# Mutating a minibinder against bacterial 3-ketoacyl-ACP reductase

The target was bacterial 3-ketoacyl-ACP reductase, an enzyme of fatty acid synthesis. The sequence used may represent only part of the protein.

Target sequence: MNINLKGPYFLSQALANWMIEQKKQGAAGPYRIVNTGSMSADTSSPARGEYCVSKAGVGMMTMLYADRLAEHGIGVFEIRPGIIKTDMTKVVTAKYDKLIADGLTPIKRWGMPEDIGLAVGAIAEGRLDFCTGQVLNVDGGFHLRRL

The site consisted of a β-strand and the helices and loops flanking it. An 89-residue minibinder paired its first strand with that target strand, resting its sheet against one flank and its second helix against the other.

Starting binder: MDETDAKTLKKEGTVVLWVLIFGFDDEGREVNVLYINEAFFDKNGKVRWKMKEITAYFPKDPDDDSVELEVKFKEFDSLLDALIYVYSE

Modelled complex:
Amino acid sequence: MNINLKGPYFLSQALANWMIEQKKQGAAGPYRIVNTGSMSADTSSPARGEYCVSKAGVGMMTMLYADRLAEHGIGVFEIRPGIIKTDMTKVVTAKYDKLIADGLTPIKRWGMPEDIGLAVGAIAEGRLDFCTGQVLNVDGGFHLRRL
Amino acid sequence: MDETDAKTLKKEGTVVLWVLIFGFDDEGREVNVLYINEAFFDKNGKVRWKMKEITAYFPKDPDDDSVELEVKFKEFDSLLDALIYVYSE
């Protein structure tokens, strides 16, 4: 599709085509793709509609490639990180410490890169192969709609 | 489920995990980061992980097809260490 040749999905399309070709040539794999949007630590961007479009586009891409690549035995998954403690979020630590303590997230702690790594690791080990196309919110419940 | 990728790698060769991150830089350019992770046996028969990190910056003008690429190579003692690196950025 011409839409995917010049946009933010270029690497995904090149990757998918490369994987299909490798498997046609007898590569053993296993191959698995994990898509991740931007980390949610950027709270200063409510006016950045481009983030919303990009995240919706990632979700569509996960579904389309999971469907497309299933016949090749390639699982495609999406990780949606919550509030993760990184060097990028260091400047807002005090703000989020307070919000989390006040119940912003059902699990009242920062997520850590290890939390994401363990979830992606389960995918990499093949534990979720029949879940292709699934979306994993690794966020201590932050995604849940609460009052 | 099965044990580690070591059994697969010993029998089948290379195990590949592809992690793709989508985001924006400070100037609003769309950025894709592709992490290609491959398991291998070191000289002692221990499984380790190679990573190729490809960062692509896409111009905002749809008629501009000049994509800027950065490529880095890293190695890790475990997949978890590689993934912690990925999600600590």

All structures and binding effects described here were predicted by computation, and none was measured. Each variant was built on and compared with the working design, meaning the best one up to that point. Mutated positions always belong to the binder.

## Leucine 20 to glutamine

Changing leucine 20 to glutamine was expected to enhance affinity. On the binder's first strand, leucine had rested against target Ser12 while its backbone paired with target Val34 and Thr36. Glutamine preserved the pairing and added hydrogen bonds to target Ser12 and Asn35, so it probably suited these polar neighbours better than leucine did. This variant became the working design.

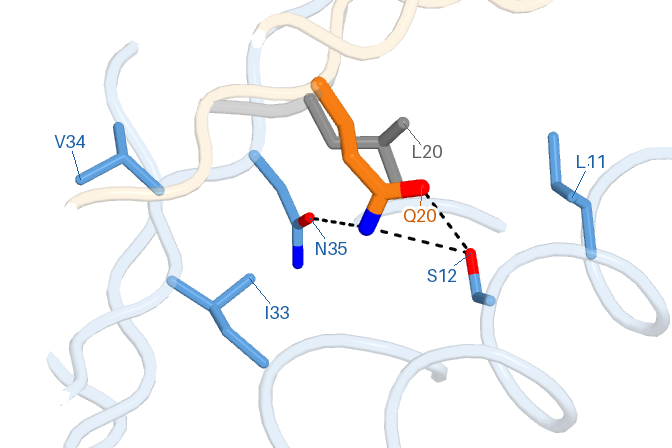
Leucine 20 (gray) to glutamine (orange), with target residues including Ser12, Val34 and Asn35 in blue. Only one of the repeated predictions is pictured each time, with dashes for its possible hydrogen bonds; the text counts only contacts that most of the models share.

## Glutamate 30 to methionine and leucine 83 to phenylalanine

With glutamate 30 changed to methionine and leucine 83 to phenylalanine, predicted affinity decreased. Methionine touched target Pro8 as glutamate had. In the second helix, phenylalanine kept leucine's contacts with target Gly117 and Val120 and also reached Gly121 and Ala124, but binder Phe22 lost its backbone pairing with target Thr36. The ring may have shifted the binder, although neither mutation was isolated. Both were dropped.

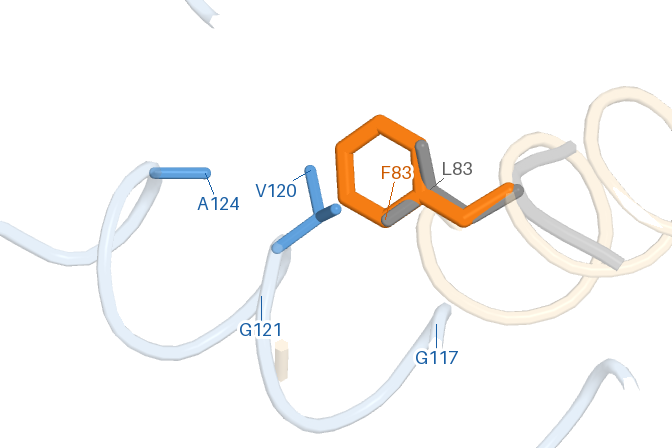
Leucine 83 to phenylalanine, beside target Gly117, Val120, Gly121 and Ala124.

## Tryptophan 18 to glycine

Mutating tryptophan 18 to glycine made the modelled interaction stronger. This first-strand tryptophan had contacted target Leu15, Trp18, Met19 and Ile33, whereas glycine retained only the backbone pairing with target Arg32 and Val34.

Nearby, binder Val16 now reached target Trp18, and binder Thr14 met target Ala27. One reading is that the bulky ring had crowded the site, and removing it let the adjoining stretch settle closer. Glycine was carried forward alongside Gln20.

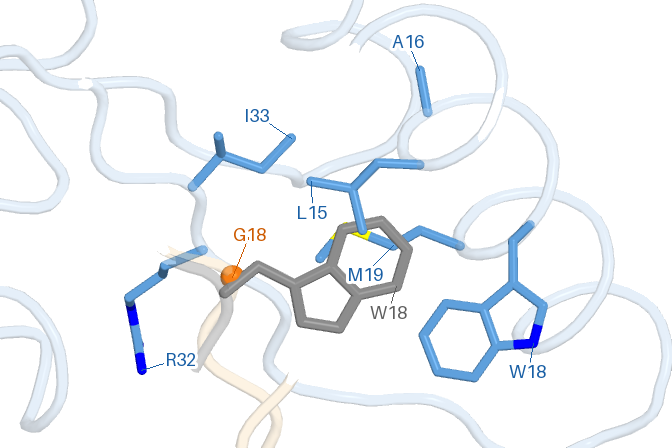
Tryptophan 18 to glycine, with target Leu15, Trp18, Met19 and Ile33.

## Valine 16 to proline and glutamine 20 to asparagine

A variant combining valine 16 to proline with glutamine 20 to asparagine was predicted to bind more weakly. Asparagine still hydrogen-bonded to target Ser12 and Asn35. Proline stayed against target Trp18 and Tyr31 but lost valine's backbone bonds to target Pro30 and Arg32, making disrupted strand pairing the likelier cause. Neither mutation was kept.

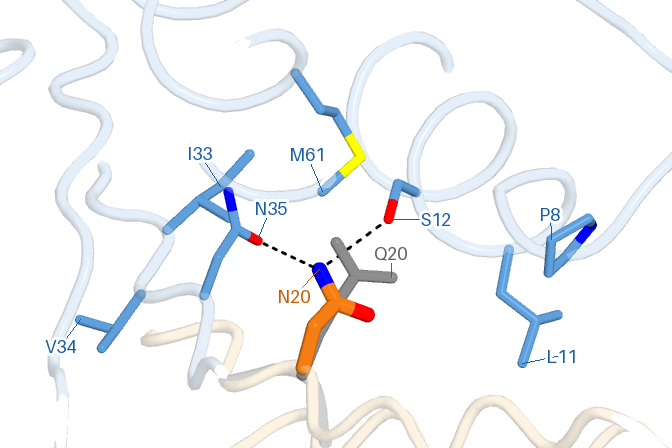
Glutamine 20 to asparagine, near target Ser12, Val34 and Asn35.

## Valine 33 to threonine

Valine 33 to threonine left predicted affinity about the same. Both of these similarly shaped side chains only grazed target Leu11 from the second strand, so the new hydroxyl presumably had little to gain or disturb. Valine stayed.

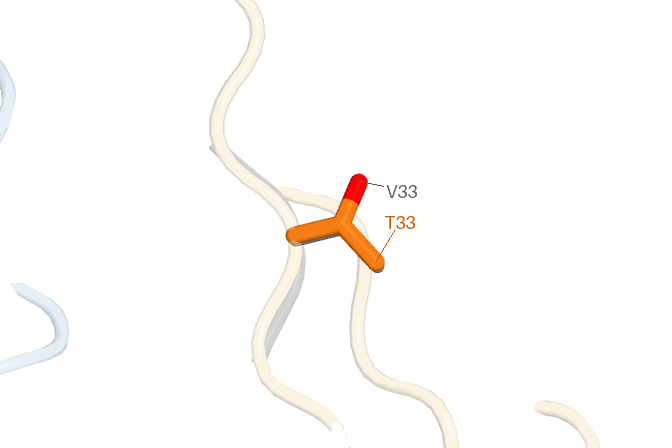
Valine 33 to threonine, with no target residue close enough to be drawn.

## Leucine 83 to histidine

Changing leucine 83 to histidine was expected to reduce affinity. Leucine had lain against target Gly117 and Val120, while histidine held only Val120. A polar, flat ring probably fitted this nonpolar helix surface less well than a branched hydrocarbon, and the working design kept leucine.

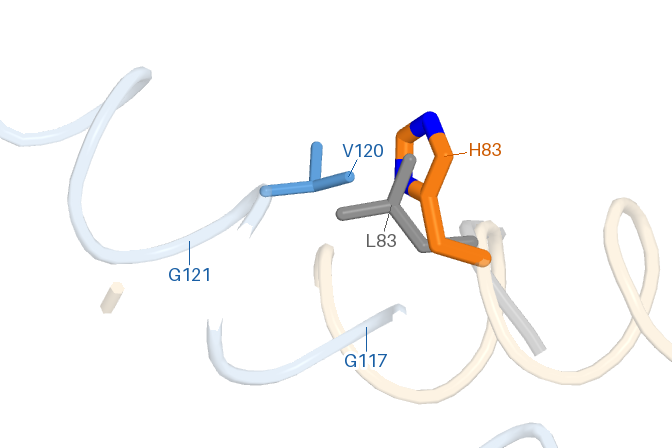
Leucine 83 to histidine, facing target Gly117, Val120 and Gly121.

## Glutamate 89 to lysine

The charge reversal from glutamate 89 to lysine made little difference to predicted binding. Glutamate, at the binder's C-terminus, had no stable partner. Lysine formed a backbone hydrogen bond with target Met88, as did binder Ser88 with target Asp87. Such bonds may be worth little at a flexible chain end. The mutation was not adopted.

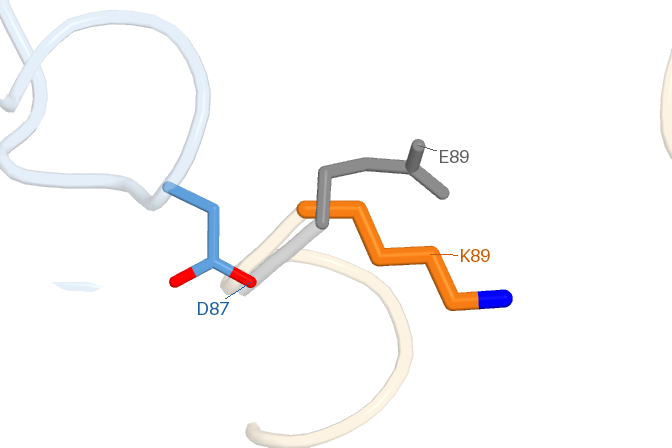
Glutamate 89 to lysine, near target Asp87.

## Phenylalanine 58 to asparagine

After mutation of phenylalanine 58 to asparagine, the modelled interaction was about as strong as before. The third-strand ring had covered target Lys6, Gly7 and Phe10, while asparagine touched Gly7 and Pro8. New contacts elsewhere, including binder Ile54 with target Leu11, may have compensated for the ring. Phenylalanine remained.

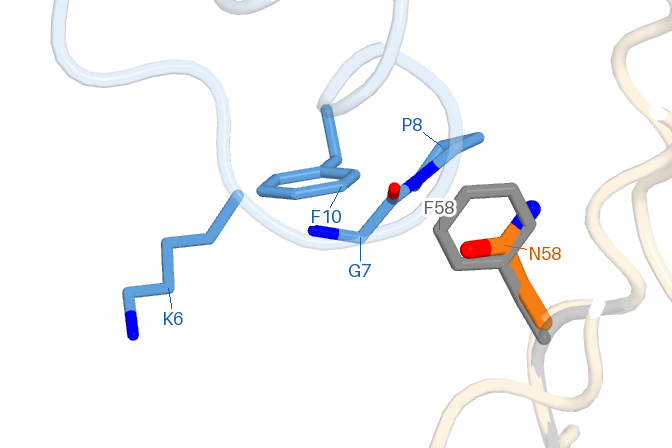
Phenylalanine 58 to asparagine, beside target Lys6, Gly7, Pro8 and Phe10.

## Glutamate 12 to methionine and phenylalanine 58 to glutamine

Together, glutamate 12 to methionine and phenylalanine 58 to glutamine were expected neither to help nor to hurt. In the first helix, methionine added target Gly29 to the existing Pro30 contact. Glutamine gave up target Lys6 and Phe10 but hydrogen-bonded to the backbone of target Gly7, while binder Asn32 lost its bond there. This looked like an even trade, and neither mutation was retained.

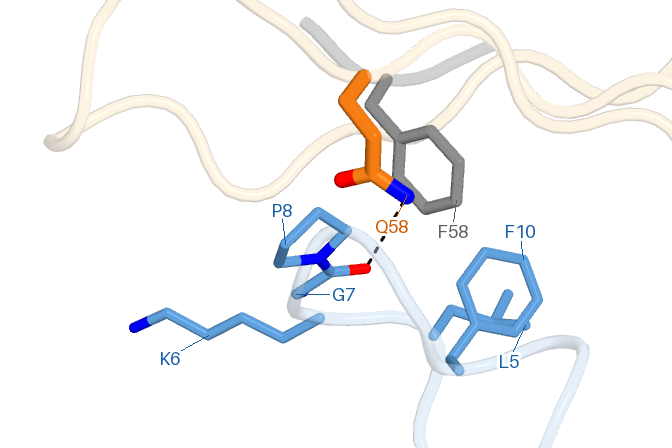
Phenylalanine 58 to glutamine, with target Lys6, Gly7, Pro8 and Phe10.

## Glycine 18 to tyrosine

When glycine 18 was changed to tyrosine, the modelled interaction got weaker. The backbone pairing survived, and the ring contacted target Leu15, Trp18, Met19, Tyr31 and Ile33. However, binder Met1, Thr8 and Thr14 lost their respective contacts with target Glu125, Pro30 and Ala27. As with tryptophan, a large aromatic here seemed to gain local packing at the expense of the surrounding fit. Glycine stayed.

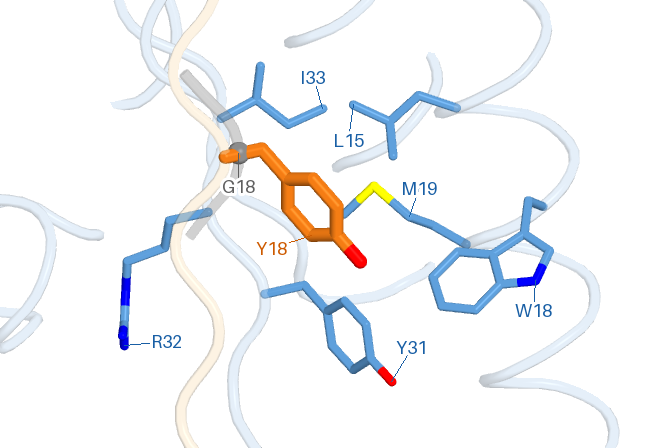
Glycine 18 to tyrosine, among target Leu15, Trp18, Met19, Tyr31 and Ile33.

## Valine 16 to proline

On its own, valine 16 to proline was expected to hurt binding. Contacts with target Trp18 and Tyr31 again persisted, while the backbone bonds to target Pro30 and Arg32 disappeared. Proline lacks an amide hydrogen and restricts the backbone, which probably frayed this end of the paired strand. That could also account for the earlier result with Asn20. Valine was retained.

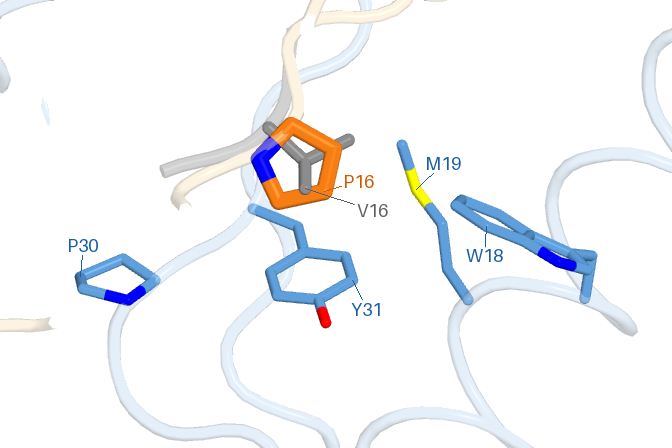
Valine 16 to proline, next to target Trp18, Met19, Pro30 and Tyr31.

## Asparagine 32 to tyrosine

The asparagine 32 to tyrosine variant was predicted to bind about as tightly as the working design. This second-strand position exchanged a hydrogen bond to the backbone of target Gly7 for packing against target Pro8 and Leu11. The polar and nonpolar arrangements appeared comparable, and asparagine was kept.

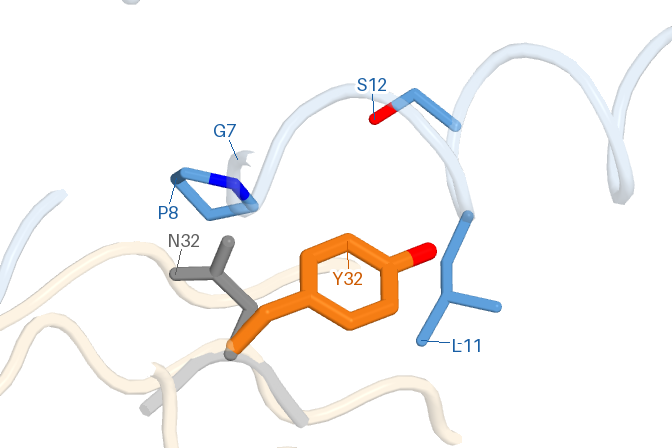
Asparagine 32 to tyrosine, near target Gly7, Pro8, Leu11 and Ser12.

## Phenylalanine 24 to proline and leucine 83 to isoleucine

Pairing phenylalanine 24 to proline with leucine 83 to isoleucine decreased predicted affinity. Proline nearly lost the contact that phenylalanine had made with target Tyr51. Isoleucine kept target Gly117 and Val120 and added Ile116. Either proline in the first strand or a β-branched residue in the helix could have been responsible, and both were discarded.

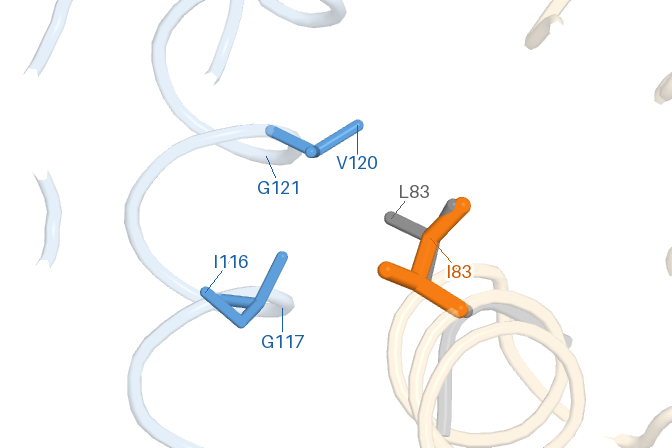
Leucine 83 to isoleucine, against target Ile116, Gly117, Val120 and Gly121.

## Isoleucine 84 to serine

Shortening isoleucine 84 to serine had no clear effect on predicted affinity. Isoleucine had leaned on target Pro113 and Glu114 from the second helix, and serine scarcely reached them, suggesting that this packing contributed little. The working design was unchanged.

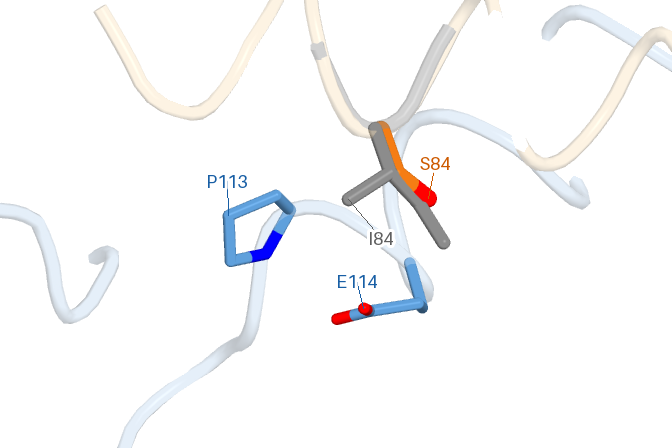
Isoleucine 84 to serine, beside target Pro113 and Glu114.

## Tyrosine 87 to glutamine

With tyrosine 87 mutated to glutamine, the binder was predicted to bind more weakly. From the second helix, tyrosine had hydrogen-bonded to target Thr36 and nestled among Thr36, Pro113, Ile116 and Val120. Glutamine kept only Pro113 and Ile116. The pocket apparently suited a hydrophobic ring with a polar tip, and tyrosine remained.

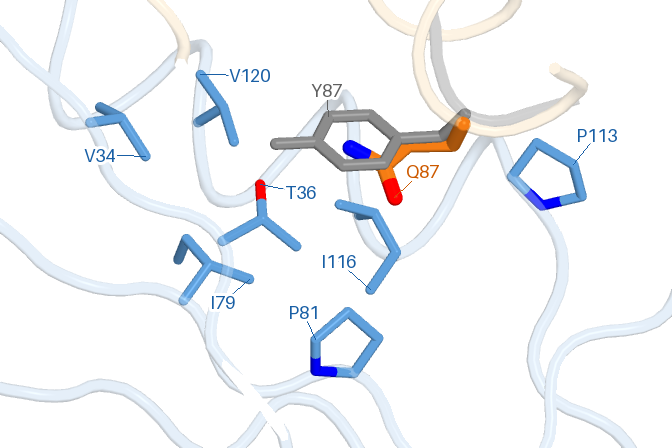
Tyrosine 87 to glutamine, with target Thr36, Pro113, Ile116 and Val120.

## Leucine 17 to glutamine and isoleucine 84 to threonine

Leucine 17 to glutamine, combined with isoleucine 84 to threonine, was expected to reduce affinity sharply. The first-strand leucine had bridged target Arg32 and Ala124, whereas glutamine touched only Ala124. Threonine preserved the contacts with target Pro113 and Glu114.

Since position 84 had tolerated serine, suspicion fell on placing a polar amide between the target's strand and helix, though that mutation was not tested alone. Neither was carried forward.

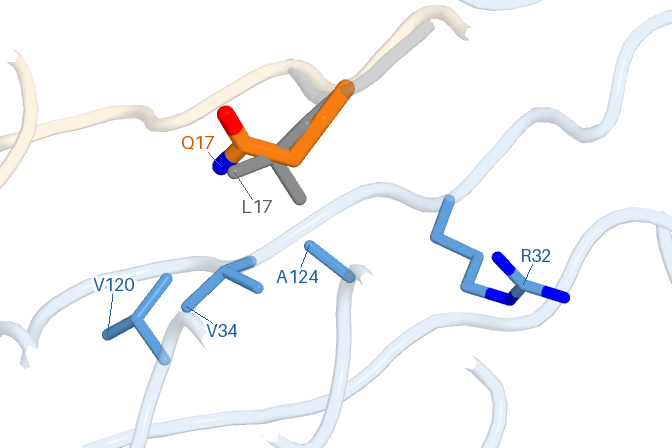
Leucine 17 to glutamine, among target Arg32, Val34, Val120 and Ala124.

## Aspartate 5 to isoleucine and glutamine 20 to valine

On changing aspartate 5 to isoleucine and glutamine 20 to valine, predicted affinity increased. Aspartate in the first helix had placed a negative charge near target Glu125. Isoleucine packed against that glutamate instead, and binder Thr4 gained a hydrogen bond to it.

Valine surrendered glutamine's bonds to target Ser12 and Asn35 but maintained the backbone pairing with Val34 and Thr36. Relief of charge repulsion, valine's preference for strands, or both could explain the gain. The pair entered the working design.

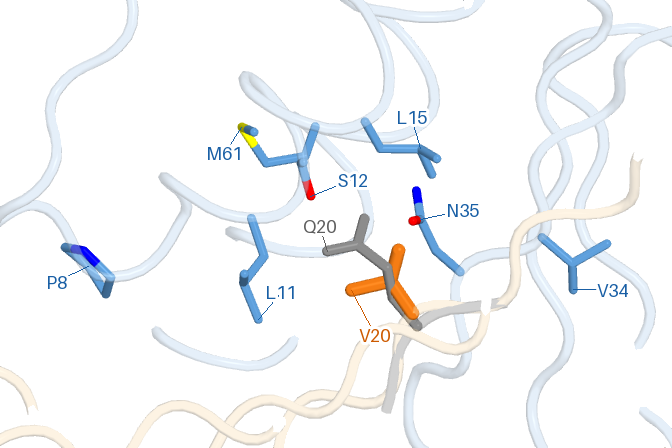
Glutamine 20 to valine, near target Ser12, Leu15, Val34 and Asn35.

## Valine 33 to phenylalanine and leucine 80 to histidine

Valine 33 to phenylalanine with leucine 80 to histidine left the modelled interaction about equally strong. Valine had only brushed target Leu11, and phenylalanine found no lasting contact. In the second helix, histidine lost leucine's contact with target Gly117 and just skimmed Glu114. Both positions seemed peripheral, and neither mutation was kept.

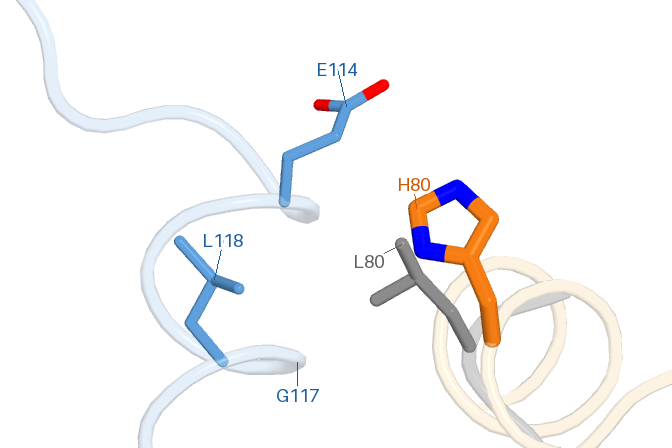
Leucine 80 to histidine, with target Glu114, Gly117 and Leu118.

## The resulting design

The best design overall carried aspartate 5 to isoleucine, tryptophan 18 to glycine and leucine 20 to valine. It was predicted to bind far more tightly than the starting binder, with a confidently modelled interface.

Final sequence: MDETIAKTLKKEGTVVLGVVIFGFDDEGREVNVLYINEAFFDKNGKVRWKMKEITAYFPKDPDDDSVELEVKFKEFDSLLDALIYVYSE

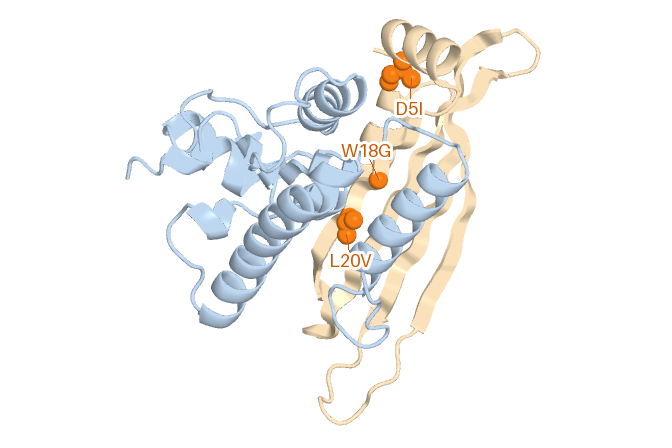
The whole final complex, with the target pale blue, the binder pale orange and the side chains that differ from the start as orange spheres.

## What this target wants from a binder

The predictions favored an unbroken binder strand, with positions 16, 18 and 20 paired to the target backbone from Pro30 to Thr36. They preferred valine to proline at 16 and glycine to large aromatics at 18. Position 17 probably needed a hydrophobic residue such as leucine. At 20, glutamine outranked leucine, but the best design used valine, so side-chain hydrogen bonds there appeared optional.

Against the target helix bearing Ile116 and Val120, the models favored binder Leu83 for nonpolar packing and Tyr87 for both packing and a hydrogen bond to target Thr36. An uncharged residue at binder position 5, opposite target Glu125, was also favored, though only tested together with Val20. Binder positions 12, 32, 33, 58, 80, 84 and 89 tolerated the substitutions tried.

The predictions argued against proline in the pairing strand, bulky rings at 18, histidine at 83 and glutamine at 87, and less certainly against a polar residue at 17 or negative charge beside target Glu125. Extra side-chain contacts did not reliably raise predicted affinity, particularly when neighbouring parts of the binder lost their hold.